Shaping a nanobody against an archaeal lipid A 3-O-deacylase

The target is an archaeal protein annotated as lipid A 3-O-deacylase, possibly just one domain of it. The site spans several strands and their adjoining loops, mixing aromatic side chains with charged ones.

Target sequence: MRKGNIYGKIPKKLPKELFNTIISGNKIKIERIVSKKHKSPKGYWYDQNENEFVMILKGNAELTFIVNKKFKKLKMRKGNYVNIPSHLKHRVDKTSKETVWLAIFY

Starting nanobody: QVQLQESGGGLVQAGGSLRLSCAASGSTFGIYEMGWYRQAPGKQRELVAVIRGGRMLYADSVKGRFTISRDNAKNTVYLQMDSLRPEDTAVYYCNAVLEGNYNIKYWGQGTQVTVSS

A model of the two together, with the target as the first chain:
């Protein structure tokens, strides 16, 4: 039996976003992500092989997606979630003083 | 300690392709964020691509042309570079950063890529 607290063990200072693997299996991966005002650098985009369900557990964020060659913004706060299909280009434009995310890759 | 060895650089005509490889030795490969940076003469080193798990981050200037990938069984990360342009000319560096501790990072010695007109 594995247990923990999604809000536990967060360092006061983070030079970059903190990624913690909770579960890593053949068909599913679960991560906690902690952002402290971190955002994607200008001119950089995420592109990933797996689908990603991501939810905000604390704080807020703003994502930008490229959909049909257009930018689509999504503002997220506590309890909001989004499923990001594989290879959908996106970036994080804003995060709050402390944003805690739960991410599931499938 | 992790040691990184790049290979695959060289001279290529514009529109051509190259595949860079970075072999890692020493520590467990799978706990590192792996990346490719490049530095042209007189310019600052810039991030080209990073891979962490299945998540890849690309510079806008190379998206759609470059692909980063990783083979954990071979402890090797790759950069497939297609549709090369003269502005891609640079020394390309492999980088490894320990997950959870970004102060622990390693660099390769670099491999030259030259794209002629």
């Amino acid at each position: 039996m594995r247990k923990g607290n999604i809000y536990g063990k967060i360092p006061k200072k983070l030079p970059k976003e903190l990624f913690n693997t909770i579960i890593s299996g053949n068909k599913i991966k679960i991560e906690r992500i902690v952002s402290k005002k971190h955002k994607s650098p200008k001119g950089y985009w995420y592109d990933q092989n797996e689908n990603e369900f991501v939810m905000i557990l604390k704080g807020n964020a703003e994502l930008t997606f490229i959909v049909n060659k257009k930018f689509k913004k999504l503002k997220m706060r506590k309890g909001n979630y989004v499923n990001i299909p594989s290879h959908l280009k996106h970036r994080v434009d804003k995060t709050s003083k402390e944003t805690v995310w739960l991410a599931i890759f499938y | 300690q992790v040691q990184l060895q790049e290979s695959g650089g060289g001279l290529v005509q514009a529109g051509g392709s190259l595949r860079l490889s970075c072999a890692a030795s020493g520590s467990t490969f799978g706990i590192y964020e792996m990346g490719w940076y490049r530095q042209a003469p007189g310019k600052q080193r810039e991030l080209v691509a990073v891979i962490r798990g299945g998540r890849m981050l690309y510079a806008d200037s190379v998206k759609g042309r470059f692909t980063i990938s990783r083979d954990n069984a071979k402890n090797t990360v790759y950069l497939q570079m297609d549709s090369l342009r003269p502005e891609d000319t640079a020394v390309y560096y492999c980088n490894a950063v320990l997950e959870g501790n970004y102060n622990i990072k390693y660099w390769g010695q670099g491999t030259q890529v030259t794209v002629s007109s």

All structures and outcomes here come from computer prediction, and real binding may differ. Residues are numbered sequentially along each chain, without an antibody numbering scheme. Every substitution is in the binder, and each trial is compared with the parent sequence, the best design up to that point.

1. What do R52F and R55F do in CDR2? The predicted effect is negative, and the binder cannot be placed reliably. Both arginines lie against target F19, and R55 also forms salt bridges with target E31 and E52. Phenylalanine cannot supply that charge, which may explain the setback.

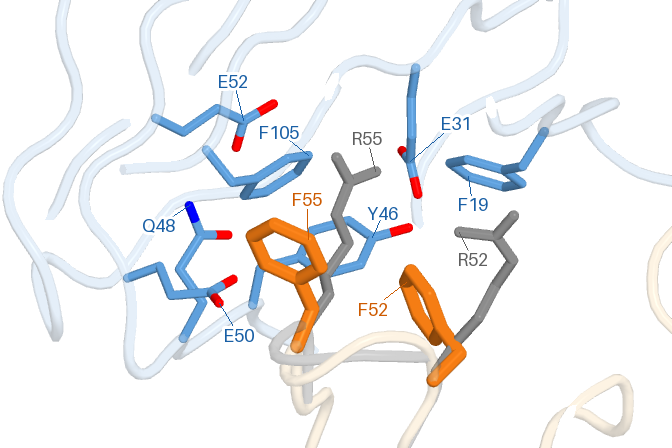
R52F and R55F overlaid on the earlier pose near target F19, E31 and E52, with old side chains gray, new ones orange and target residues blue. Throughout, dashed lines are the polar contacts of just the one model drawn; a bond that most other predictions lack is treated as absent in the text.

2. How about R52Q with G54D? The predicted effect is neutral. Glutamine keeps the contact with target F19. Position 54 trades a backbone hydrogen bond to target N49 for a salt bridge with target K29 and contact with F105, to no net benefit.

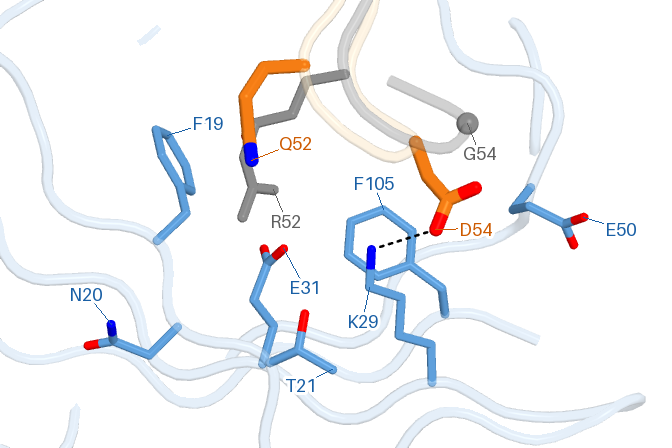
R52Q and G54D near target F19, K29 and F105.

3. Do M56A and L57M matter in CDR2? The prediction hardly moves. Alanine gives up contact with target Q48 and N49 but keeps the backbone hydrogen bond to D47, which needs no particular side chain. Methionine covers target Y44, W45 and Y46 as leucine does, adding P41.

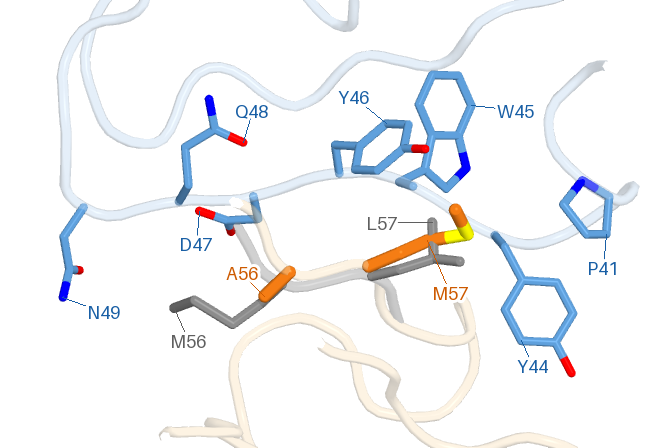
M56A and L57M beside target P41 and Y44 through N49.

4. What follows from E33T in CDR1 and Y102M in CDR3? The predicted effect is negligible. Binder E33 loses its salt bridge with target K16, and position 102 keeps K16 but loses target P15 and E17. A new hydrogen bond from binder Y32 to target E31 may compensate.

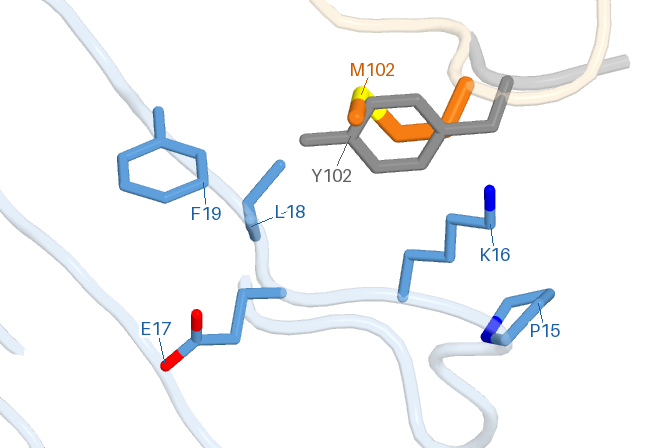
Y102M beside target P15, K16 and E17.

5. What if R52Q comes with G54Y? The predicted effect is strongly positive, and this becomes the parent sequence. Q52 only grazes target F19, while tyrosine settles against target K29, E50 and F105. Trial 2 differs only in having aspartate at 54, so tyrosine makes the difference, probably by covering more surface.

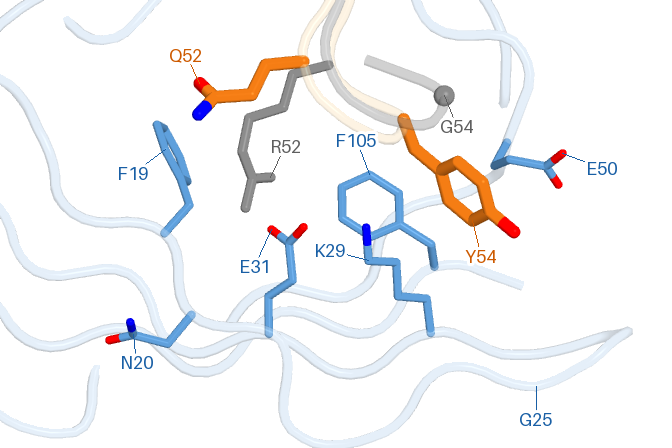
R52Q and G54Y near target F19, K29, E50 and F105.

6. How do L57F, Y58T and Y102D fare? The predicted effect is strongly negative, with no dependable pose. In the parent sequence, L57 and Y58 line the target's Y44 to D47 stretch, while Y102 rests on target P15 and K16. Reshaping both patches together may be too disruptive.

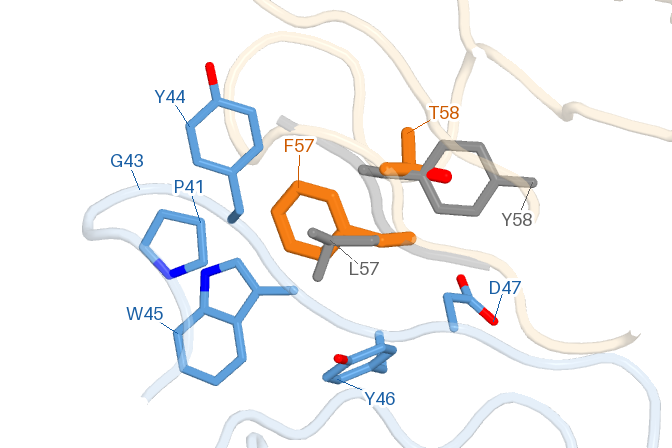
L57F and Y58T overlaid on the earlier pose beside target Y44 through D47.

7. What about Q52R, Y54G and L57M? Together they have a large negative predicted effect. Arginine gains a hydrogen bond to target Y46 and methionine keeps leucine's contacts, but glycine only brushes target K29, E50 and F105. Losing the ring is the likeliest cost.

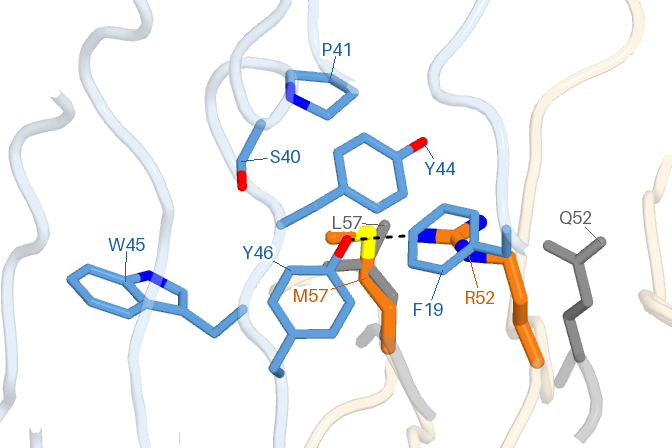
Q52R and L57M near target F19, Y44, W45 and Y46.

8. Where do M56K, V97I and Y102L lead? The predicted effect is positive, and all three join the parent sequence. K56 keeps the backbone bond to target D47. In CDR3, the longer I97 reaches target K16, and L102 holds P15 and K16 but drops the bond to E17. Binder Y32 now hydrogen-bonds to the backbone of target E17 and F19. No single substitution can be credited.

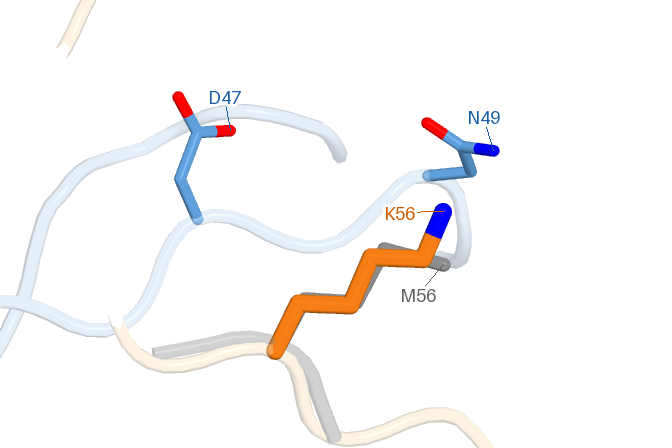
M56K beside target D47 and N49.

9. What happens with Y32F and G53Y? The predicted effect is sharply negative. Without its hydroxyl, position 32 in CDR1 loses both hydrogen bonds to the backbone of target E17 and F19. Tyrosine at 53 scarcely reaches target E31, and may strain a CDR2 turn that suits glycine.

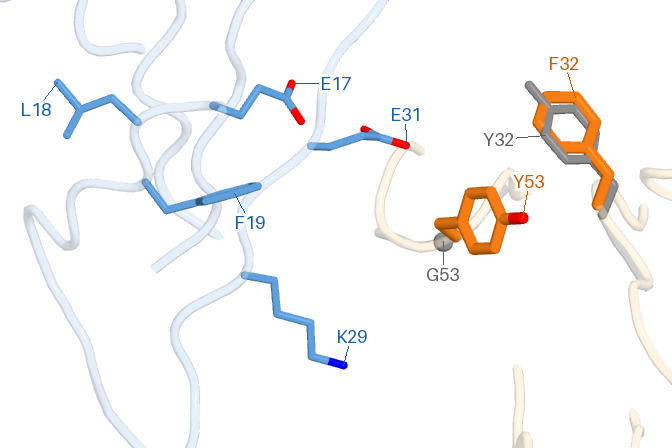
Y32F and G53Y near target E17, F19, K29 and E31.

10. And Y58F, A59F and L102F? Here the predicted effect is negative. All three keep their contacts: 58 with target W45 and D47, 59 with Y44, and 102 with P15 and K16. Elsewhere, binder Y32 loses its bond to target F19 and binder N103 leaves target P15, though the contacts offer no clear cause.

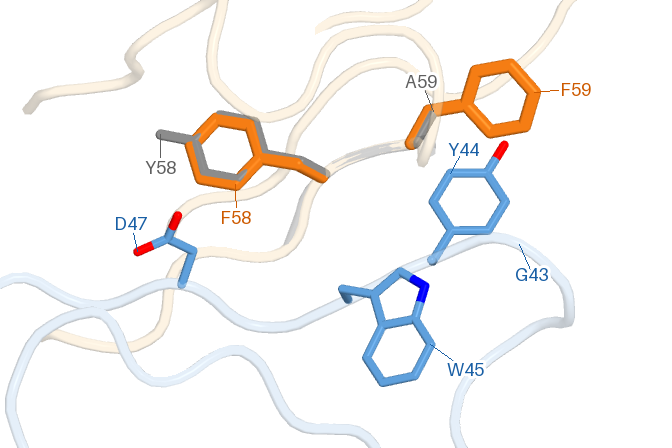
Y58F and A59F beside target Y44, W45 and D47.

11. What comes of R55E with K56R? The predicted effect is heavily negative, and no trustworthy pose emerges. K56R conserves charge, but R55E puts an acid where arginine pairs with target E31 and E52. Repulsion is a plausible explanation.

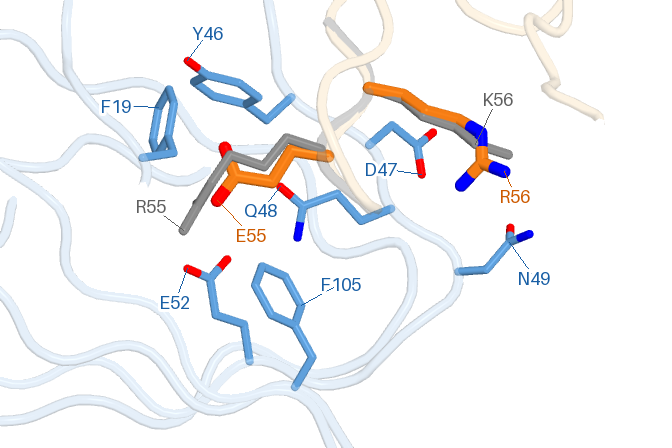
R55E and K56R overlaid on the earlier pose near target Y46, D47 and E52.

12. How does the design respond to Q52R, Y54G and K56M? A strongly negative effect is predicted. M56 keeps the backbone bond to target D47, but glycine surrenders close contact with target K29, E50 and F105. Arginine bonds to target Y46 while bringing its positive charge near K16, a possible further cost.

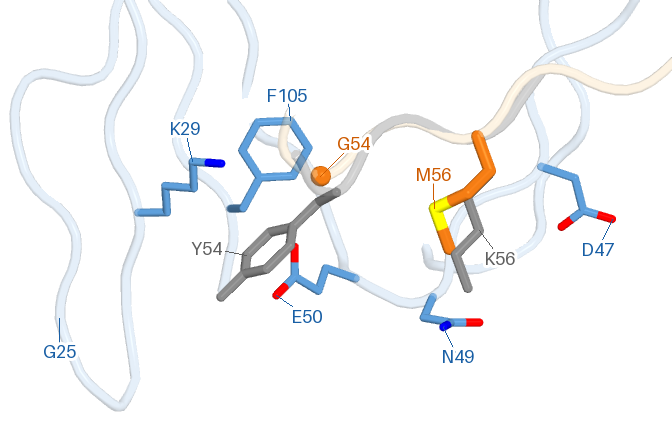
Y54G and K56M near target K29, D47, E50 and F105.

13. What do E33Y and R55H bring? Their predicted effect is negative. Binder Y33 touches target K16 and F19 and bonds to the E17 backbone, but the K16 salt bridge goes. Histidine, shorter than arginine and mostly uncharged, offers target E31 a hydrogen bond and loses the salt bridges to E31 and E52. The lost charge pairs may outweigh the gains.

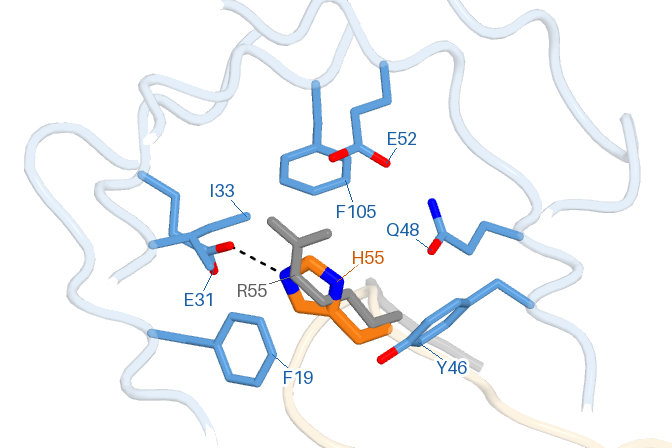
R55H among target F19, E31, E52 and F105.

14. What of Y54G, K56M and L102Y? The predicted effect is negative by a wide margin. Y102 regains its bond to the backbone of target E17, and M56 still pairs with target D47. Glycine again leaves target K29, E50 and F105 thinly covered, this time with binder Q52 intact, which points toward position 54.

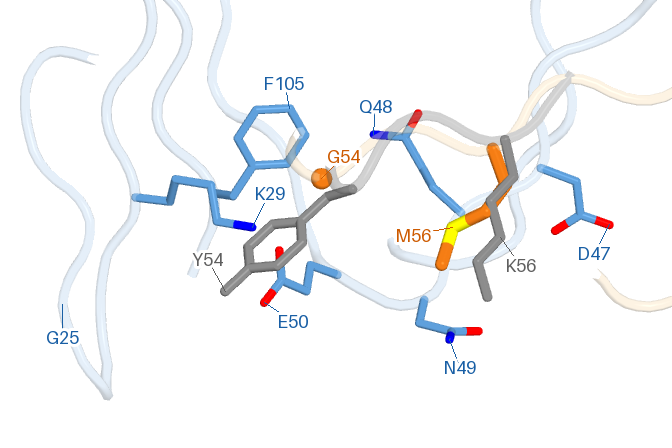
Y54G and K56M near target K29, D47 and F105.

15. How do Y54P, R55E and L102Q play out? The predicted effect is very negative, leaving the pose uncertain. Proline removes the ring and restricts the backbone, glutamate reverses a charge facing target acids, and glutamine makes the contact with target P15 more polar. Any of these could contribute.

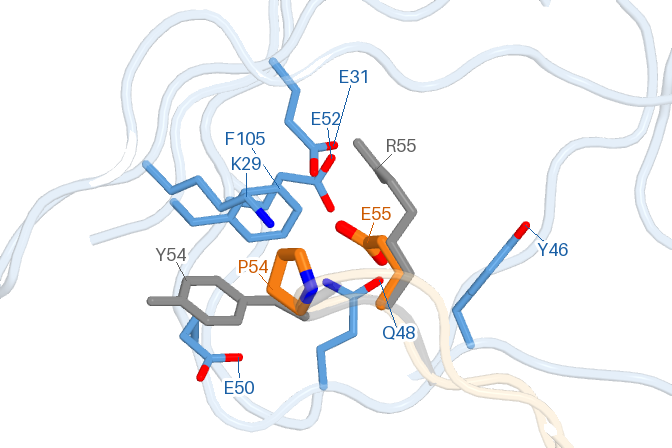
Y54P and R55E overlaid on the earlier pose near target K29, E31, E52 and F105.

16. What results from G30P, Y32N and N103D? The predicted effect is positive, giving a new parent sequence. N32 keeps both backbone bonds to target E17 and F19 and nestles against L18 and F19. P30 has no steady contact, and D103 only skims target P15. Binder Q52 gains a bond to target Y46, and binder Y54 to target S24 and E31, while R55 loses target F19 and its E31 salt bridge. The gain may reflect this broader resettling.

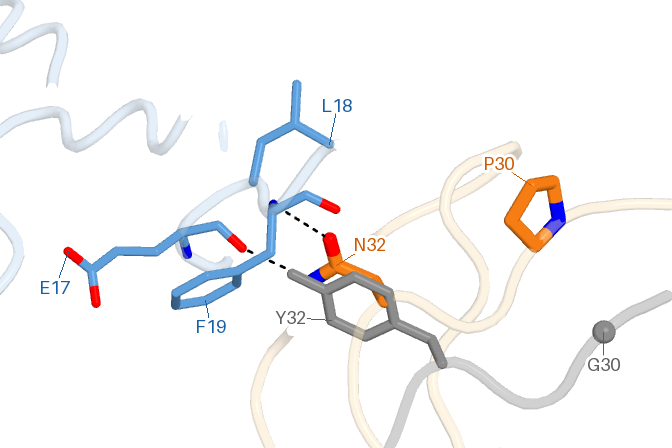
G30P and Y32N near target E17, L18 and F19.

17. What do N32R, Y54S and E99R change? The predicted effect is strongly negative, and the binder has no reliable placement. All three positions make hydrogen bonds in the parent sequence: N32 to target E17 and F19, Y54 to target S24 and E31, and E99 in CDR3 to target N20. The two bulky arginines may fit poorly here.

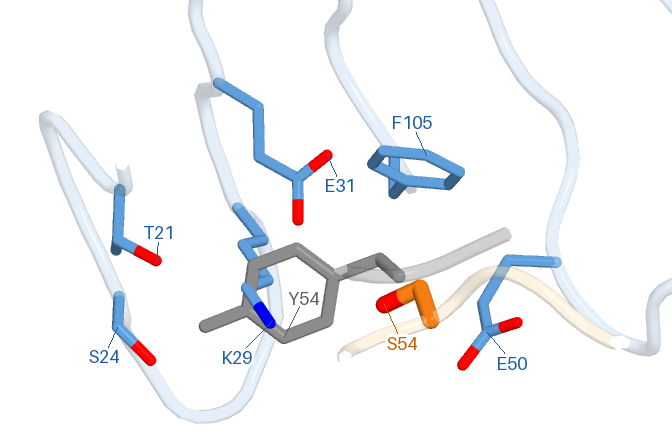
Y54S near target S24, K29, E31 and F105.

18. And Y54G with K56L and L57M? The predicted effect is about neutral, so the parent sequence stays. Glycine loses the ring's contacts but retains the backbone bond to target E31. L56 keeps target D47 and Q48, and M57 extends to target S40 and P41. That bond, or the remodelled CDR1, may explain why glycine is now tolerated.

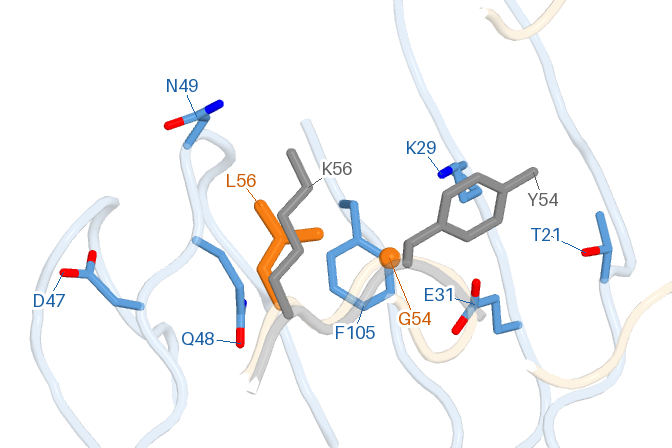
Y54G and K56L near target K29, E31, D47 and Q48.

The best design comes from trial 16 and is predicted to be far better than the start, with a confidently modelled interface. It carries G30P, Y32N, R52Q, G54Y, M56K, V97I, Y102L and N103D.

Final sequence: QVQLQESGGGLVQAGGSLRLSCAASGSTFPINEMGWYRQAPGKQRELVAVIQGYRKLYADSVKGRFTISRDNAKNTVYLQMDSLRPEDTAVYYCNAILEGNLDIKYWGQGTQVTVSS

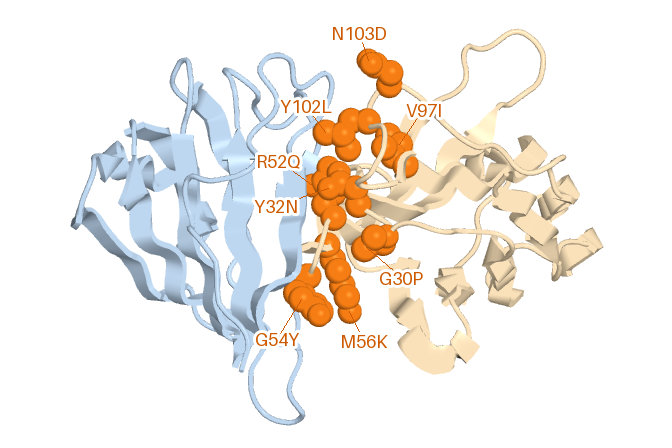
The final complex, with the target pale blue, the binder pale orange and side chains that differ from the start as orange spheres.

The predictions favor a binder whose positions 56, 58 and 60 pair backbone to backbone with target D47, W45 and G43. The side chain at 56 can vary, while leucine or methionine suits 57. Binder 55 appears to need arginine, facing target E52 and F105. Tyrosine at binder 54, against target K29 and F105, gives the clearest gain, though its importance depends on the surrounding sequence.

Along target P15 to F19, the predictions favor a hydrogen-bonding side chain at binder 32, such as asparagine, and accommodate aliphatic residues at 97 and 102. The combinations to avoid, on this evidence, replace R55, especially with an acid, pair phenylalanine at 32 with bulk at 53, or introduce phenylalanines across 57 to 59.